The target is a TetR_N domain-containing protein from Acidipropionibacterium acidipropionici: MATRTRQIRRTRERVVTALAGLLVDIPYESITLAQIADAAGVARPSIYRLFSGKDDILAAYFAAIFTKFEADVAARQTAGLSAEEAEEWTYQALFRAMAAHRDELLNFARRETRALLIDGVWRYQERLISYASESDVVGGGDDEGRVLMPLLSQDARIVYQSAGGAAVVTEWILQGMRIPPDEMASILMSAQQAFRSQAAYLPEVLAEHLRRERQGSGSGEP

The starting design is a 63-residue minibinder: RRRRDRRRRRRAVRLRRRFFRRAERIGRRAVRRGEMSGDEFISFIFVALLVSFFIVQSLLPYL

A model of the two together, with the target as the first chain:
Amino acid sequence: MATRTRQIRRTRERVVTALAGLLVDIPYESITLAQIADAAGVARPSIYRLFSGKDDILAAYFAAIFTKFEADVAARQTAGLSAEEAEEWTYQALFRAMAAHRDELLNFARRETRALLIDGVWRYQERLISYASESDVVGGGDDEGRVLMPLLSQDARIVYQSAGGAAVVTEWILQGMRIPPDEMASILMSAQQAFRSQAAYLPEVLAEHLRRERQGSGSGEP
Amino acid sequence: RRRRDRRRRRRAVRLRRRFFRRAERIGRRAVRRGEMSGDEFISFIFVALLVSFFIVQSLLPYL
């Protein structure tokens, strides 16, 4: 069981690495599963056991970028840093992770996918927040978090910050990452902090909702 | 103060990971059920990566 699980994980990593390697030089639309199989040194049936197709492999590649980013943030020693310095490091880590994959992301984000990415920033945000609230993601055993997530999907200030932030990163990638990643991190963090200082109160709407929830009988439906 | 900030930051990492994993599972299910195309799925995952970061960072002072 453990040995077979390790072999499956290694094969998945080889396939994802193969796609990433092809993406350095080849537009995503032009990459075939046969090319991926050849580059990974695996038979095509092995790919279909692990992935539903090329798009699934690319999604796994994005997940790997995210996993590396979170591991780097989690490993960073922040004992001597202020809260502000630690937040800046986290923004830097995000932009540096994207910059480390510049050629791949630009070959993914060519003409046919630009509109899909831009539209996706706005189209999927509410849905993603809703899905997270169903899983108790924010709560994790904390009742306050479970109450807050449904309200956050409807809070224009949170939507503005999250969708706006995602749009800025997306546009930075689509424009070729011309501004260096650390400069982008500073710009974006400063803008987000300025916005938070103007809307620093978690609005009376959310505070009132918390009071009503504590008085109400309704416990969460999924 | 510094202890609360460290706990808050560790909580943020855990929340972003949980958020993204949940989104990934939901997206894969939607593709299997024919509710989402493959190219919609990659857009969804890319957006989930970014939204998970910004949602949690926006909430950081309140965690």
């Amino acid at each position: 069981m453990a040995t077979r699980t390790r072999q499956i994980r290694r094969t998945r990593e080889r396939v994802v690495t193969a796609l990433a390697g092809l993406l350095v030089d080849i537009p995503y639309e032009s990459i075939t599963l046969a090319q991926i199989a050849d580059a990974a040194g695996v038979a095509r049936p092995s790919i279909y056991r692990l992935f539903s197709g090329k798009d699934d492999i690319l999604a796994a590649y994005f997940a790997a970028i995210f996993t590396k980013f979170e591991a780097d943030v989690a490993a960073r020693q922040t004992a001597g840093l202020s809260a502000e310095e630690a937040e800046e490091w986290t923004y830097q880590a995000l932009f540096r992770a994207m910059a480390a994959h510049r050629d791949e992301l630009l070959n993914f984000a060519r003409r046919e996918t630009r509109a899909l990415l831009i539209d996706g920033v706005w189209r999927y945000q509410e849905r993603l927040i809703s899905y997270a609230s169903e899983s108790d993601v924010v709560g994790g055993g904390d009742d306050e978090g479970r109450v807050l997530m449904p309200l956050l999907s409807q809070d224009a200030r949170i939507v503005y910050q999250s969708a706006g932030g995602a749009a800025v990163v997306t546009e930075w990638i689509l424009q070729g990452m011309r501004i260096p990643p650390d400069e982008m991190a500073s710009i974006l963090m400063s803008a987000q902090q300025a916005f938070r200082s103007q809307a620093a109160y978690l609005p009376e709407v959310l505070a009132e909702h918390l009071r009503r929830e504590r008085q109400g009988s309704g416990s969460g439906e999924p | 103060r510094r202890r609360r900030d460290r706990r808050r930051r560790r909580r943020a990492v855990r929340l972003r990971r949980r958020f993204f994993r949940r989104a990934e599972r939901i997206g894969r299910r939607a593709v299997r059920r024919g509710e989402m195309s493959g190219d919609e799925f990659i857009s969804f995952i890319f957006v989930a990566l970014l939204v998970s970061f910004f949602i949690v960072q926006s909430l950081l002072p309140y965690l």

The site is mostly helical. The binder's second helix lies along hydrophobic target residues, including F62, F66, L94 and V169, while its arginine-rich first helix reaches target E70. All structures and binding outcomes here are computed predictions, not assay measurements.

Each step edits the reference, meaning the best design so far. Edited residues always belong to the binder.

## Step 1: I42A

I42, in the second helix, touches target D55, L58 and F108. With I42A in place, the target is predicted to be engaged better than by the starting design, and this becomes the reference. A42 gives up F108 but adds target A59 and F62 and a backbone hydrogen bond to D55. The smaller side chain probably lets the helix settle closer.

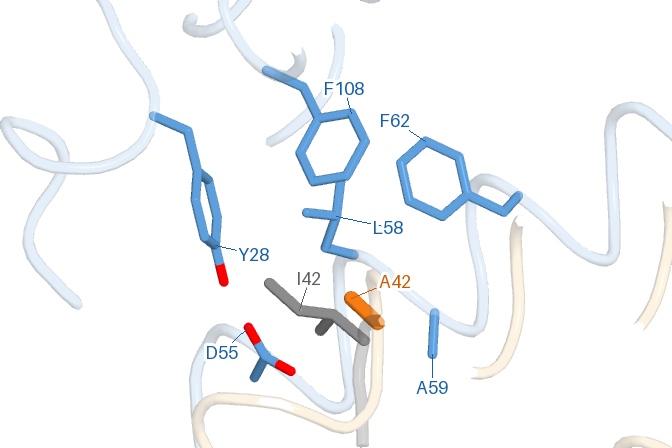
I42A near target D55, L58, A59 and F62, with the old side chain gray, the new one orange and target residues blue. Here and below, any dashes link polar atoms that lie close in one sampled model; the description keeps to bonds found in a majority of the models.

## Step 2: V13I+A48R+L49D

V13, in the first helix, touches target A74; A48 and L49, in the second, touch target Y124 and F66. The modelled interface after these edits is far less stable. All keep their partners and I13 adds target V73, but binder F41 and A42 lose their backbone bonds to target D55. Placing aspartate's charge against an aromatic ring is a plausible cost, though untested alone.

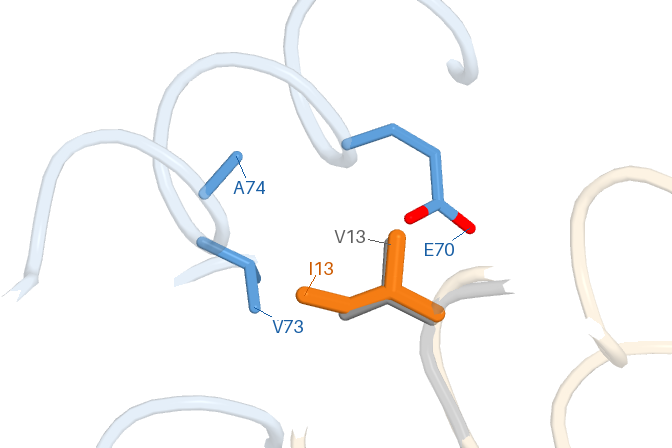
V13I near target E70, V73 and A74.

## Step 3: A48Y

A48 rests against target Y124. Per the model, binding after A48Y moves neither up nor down, so the reference stays. Y48 meets target L128 instead, while binder A23 and V51 lose Y124. The ring seems to trade contacts without net gain.

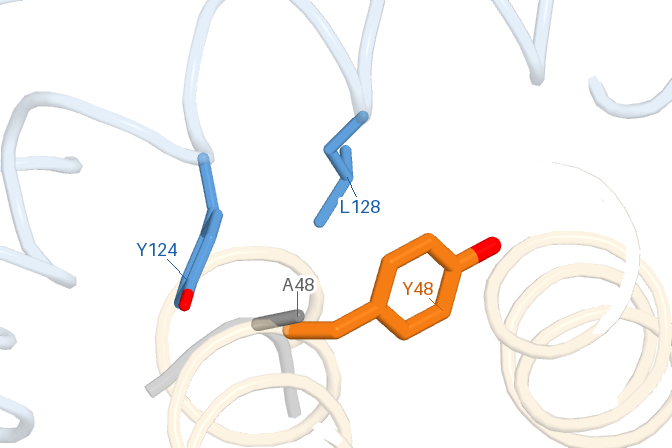
A48Y near target Y124 and L128.

## Step 4: F20M+A42Q+A48G

F20 touches target F66 and E70, A42 sits by target D55, L58, A59 and F62, and A48 meets target Y124. Together these edits are predicted to impair binding severely. The binder repositions: M20 contacts target A63 and F66, Q42 loses the D55 bond and reaches target Y28 and F108, and G48 only grazes Y124. Crowding at 42 or a helix loosened by glycine could each contribute.

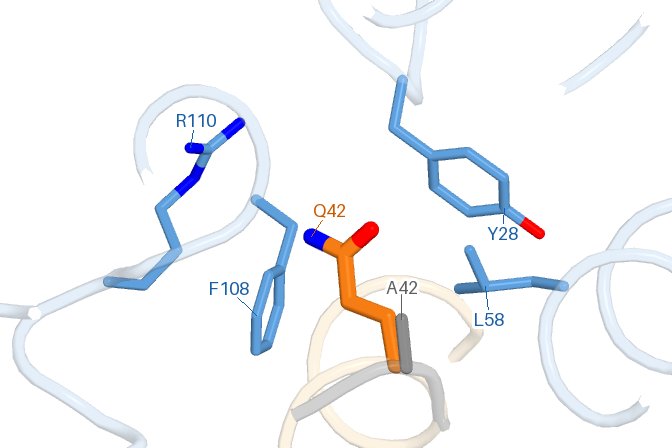
A42Q near target Y28, L58 and F108, with the old binder overlaid on the new pose.

## Step 5: D39E

D39, early in the second helix, only brushes target D55. With D39E, predicted affinity holds steady, and the reference is unchanged. E39 reaches target L116 and makes a backbone hydrogen bond to D55, but binder F41 and A42 lose theirs, perhaps cancelling the gain.

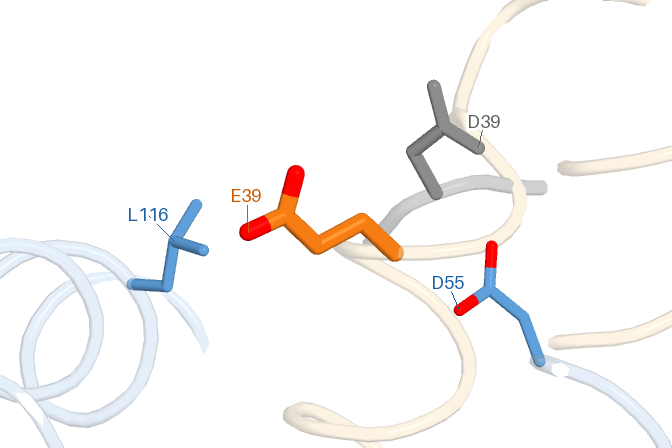
D39E near target D55 and L116.

## Step 6: L50R

L50 nestles among target F66, L94, A166 and V169. With L50R in place, the target is predicted to be engaged far worse than by the reference. The model cannot place this variant reliably, so its contacts are unknown. This hydrophobic patch probably cannot accommodate a long, charged side chain.

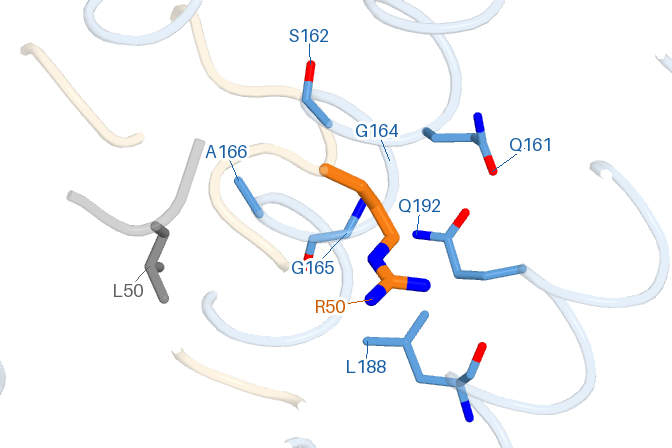
L50R near target S162, G165 and A166, with the variant overlaid on the earlier design's pose.

## Step 7: D39E+L49A+L50I

D39 skims target D55, L49 touches target F66, and L50 occupies the neighbouring hydrophobic patch. The modelled interface after these edits is more stable, and all three enter the reference. E39 again meets target D55 and L116, A49 keeps F66, and I50 touches target F66, A166 and V169. Since D39E alone was neutral, the gain plausibly involves a better nonpolar fit at 49, 50 or both.

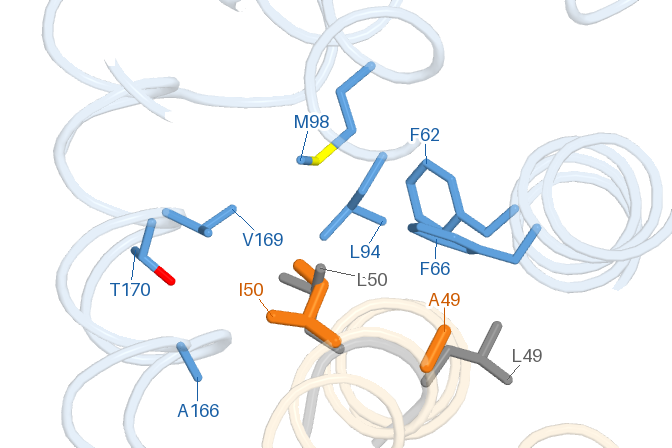
L50I and L49A near target F66, L94, A166 and V169.

## Step 8: R1M+I45V+L60Y

R1, at the N-terminus, has no lasting contact; I45 touches target A59 and A63, and L60 touches target E87. Per the model, binding moves upward, making this the new reference. M1 lies against target T78, S82, A83 and A86 and forms a backbone hydrogen bond with target L81. V45 keeps A59, Y60 keeps E87, and binder E39 gains a salt bridge to target R110. Anchoring the free end may help, although no edit is isolated.

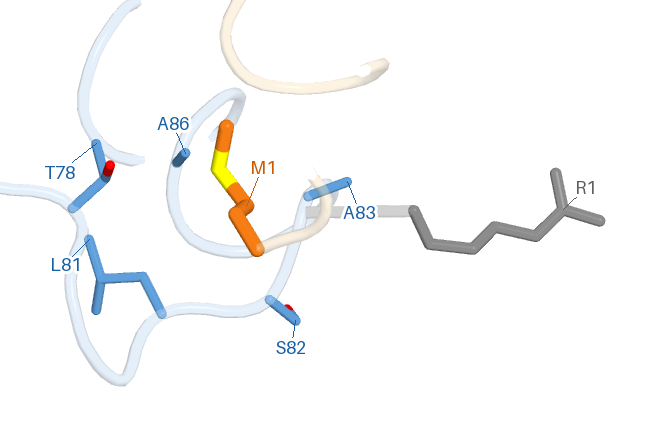
R1M near target T78, L81, S82, A83 and A86, with the old binder overlaid on the new pose.

## Step 9: E40G

E40 forms a salt bridge with target R123 but also sits near the negative target D119. E40G probably makes no difference to predicted binding, and is not kept. G40 has only glancing contact with target L116. Losing an attraction and a repulsion together may balance out.

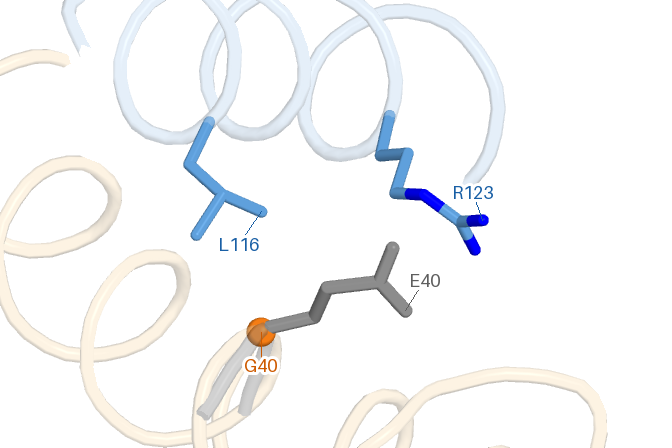
E40G near target L116 and R123.

## Step 10: F46A+Q57F+L59A

F46 lies among target F62, F66, L105 and I173. Q57 touches target Y91 and makes a backbone hydrogen bond to target R196, while L59 touches target L152. With these edits, predicted affinity falls sharply. A46 keeps only F62, F57 loses the R196 bond, and A59 of the binder switches to target I158. The binder moves, loosening M1's hold. Emptying the pocket around 46 is a likely contributor.

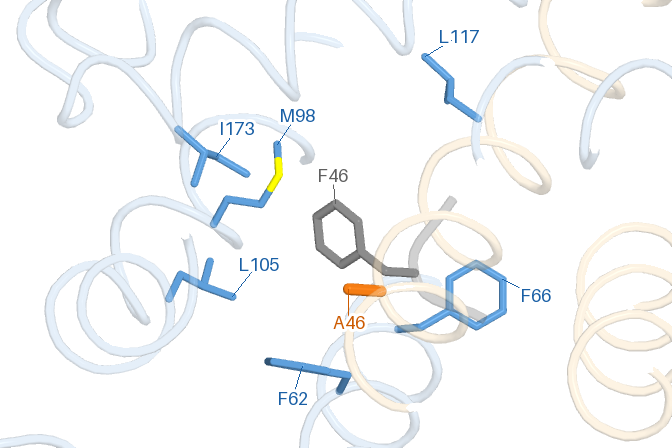
F46A near target F62, F66, L105 and I173.

## Step 11: Y60K

Y60, near the C-terminus, rests on target E87. With Y60K in place, the target is predicted to be engaged about as well as by the reference, which stays. K60 forms a salt bridge with E87, but binder E39 loses its bridge to target R110, possibly offsetting it.

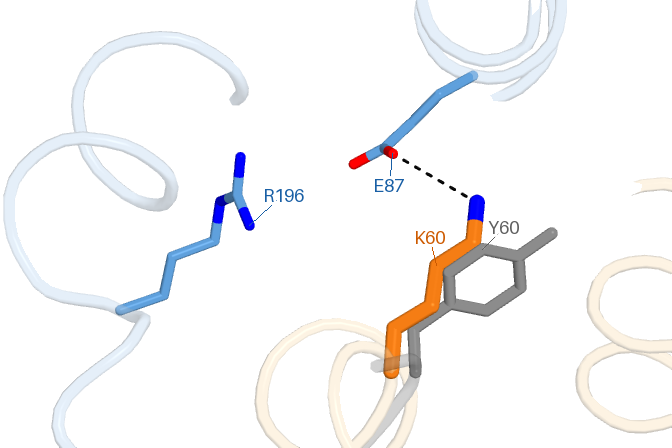
Y60K near target E87 and R196.

## Step 12: I55Y

I55 fits between target Y124, I158 and S162. The modelled interface after I55Y is far less stable. Y55 retains only I158, the binder changes position, and M1 loses its bond to target L81. The ring is probably too bulky for this space.

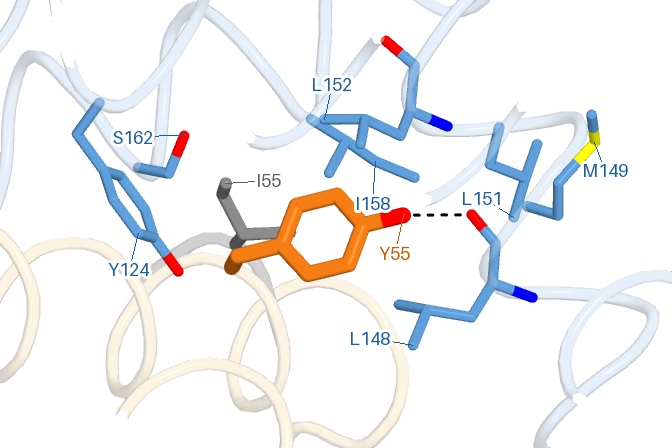
I55Y near target Y124, I158 and S162.

## Step 13: I26G+E35K+S43N

I26 touches target R127 and Y131, E35 in the connecting loop grazes target R123, and S43 touches target L116. Per the model, binding stays about level, and the reference stands. G26 and K35 make backbone hydrogen bonds to R127 and R123 respectively, and N43 adds target F108 and L117. These gains may compensate for the lost isoleucine packing.

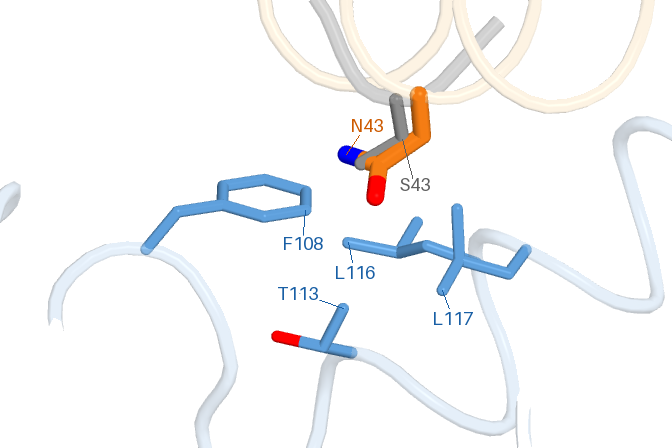
S43N near target F108, L116 and L117.

## Step 14: E40I

E40 sits between target R123, its salt-bridge partner, and D119. E40I is predicted to impair binding severely. I40 contacts target L116, while binder E39 loses L116 and binder M36 loses R123. Glycine also removed the salt bridge without harm, so the likelier problem is a branched hydrophobic side chain disturbing its neighbours.

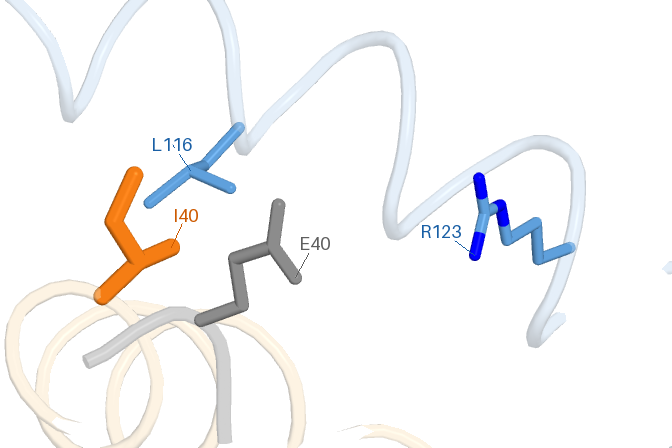
E40I near target L116 and R123.

## Step 15: R22W+F46Y+Q57K

R22 is only just in reach of target Y131, F46 fills its hydrophobic pocket, and Q57 meets target Y91 and R196. With these edits, predicted affinity drops steeply. W22 contacts target Y124 and R127, Y46 hydrogen-bonds to target T170, and K57 loses the R196 bond. The binder is displaced and M1's grip loosens. As in step 10, both 46 and 57 change, so neither can be singled out.

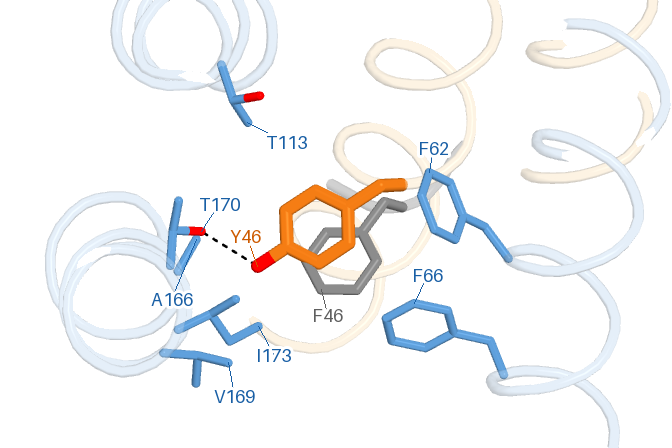
F46Y near target F62, F66, T170 and I173.

## Step 16: M1R+V45I+Y60R

M1 holds the target stretch from T78 to A86, V45 touches target A59, and Y60 touches target E87. With these edits in place, the target is predicted to be engaged worse than by the reference. I45 and R60 keep their partners, but R1 finds none. Since lysine was tolerated at 60, suspicion falls mainly on the lost N-terminal anchor, although reverting 45 may also matter.

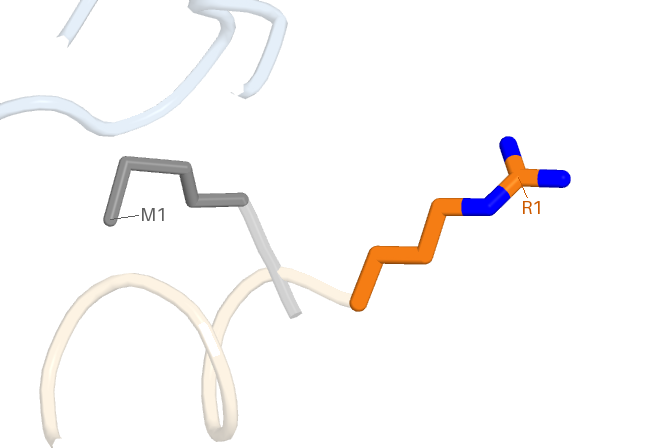
M1R, with the old binder overlaid on the new pose and no target residue close enough to draw.

## Step 17: R9F+R16A+A49Y

R9 hydrogen-bonds to the backbone of target V73, R16 forms a salt bridge with target E70, and A49 touches target F66. The modelled interface after these edits is far less stable. F9 touches target V73 and T78 without the bond, A16 loses contact as binder R17 takes over the bridge, and Y49 meets target A63 and F66. Lost polar contacts or bulk at 49 could be responsible.

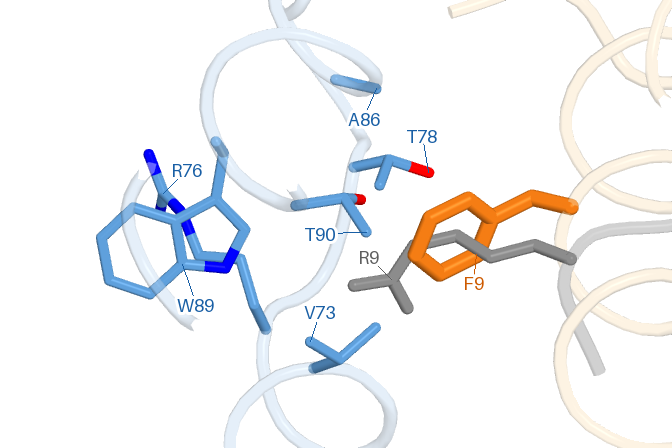
R9F near target V73, R76 and T78.

## What this target wants

The best design comes from step 8 and carries R1M+D39E+I42A+I45V+L49A+L50I+L60Y. It has a confidently modelled interface and is predicted to bind far better than the start: MRRRDRRRRRRAVRLRRRFFRRAERIGRRAVRRGEMSGEEFASFVFVAAIVSFFIVQSLYPYL

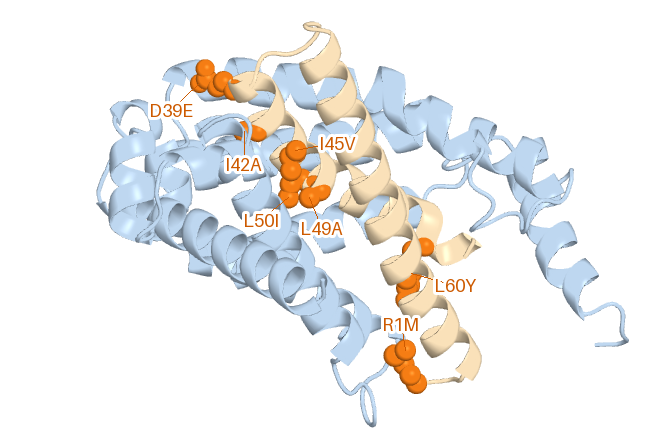
The whole final complex, with the target pale blue, the binder pale orange and side chains that differ from the start as orange spheres.

The predictions favor a second helix with closely fitted hydrophobic side chains: alanine at 42 near target L58 and A59, isoleucine or leucine at 50 near target F66 and V169, and isoleucine at 55 near target I158. Binder F46, F53 and F54 supply aromatic packing. On evidence from combined edits only, they also favor keeping F46 and Q57, alanine at 49, methionine at 1, and arginines at 9 and 16 along the first helix.

There is latitude for alanine or tyrosine at 48, tyrosine or lysine at 60, and glutamate or glycine at 40. The clearest things to avoid, by these predictions, are arginine at 50, tyrosine at 55 and isoleucine at 40, each very costly on its own.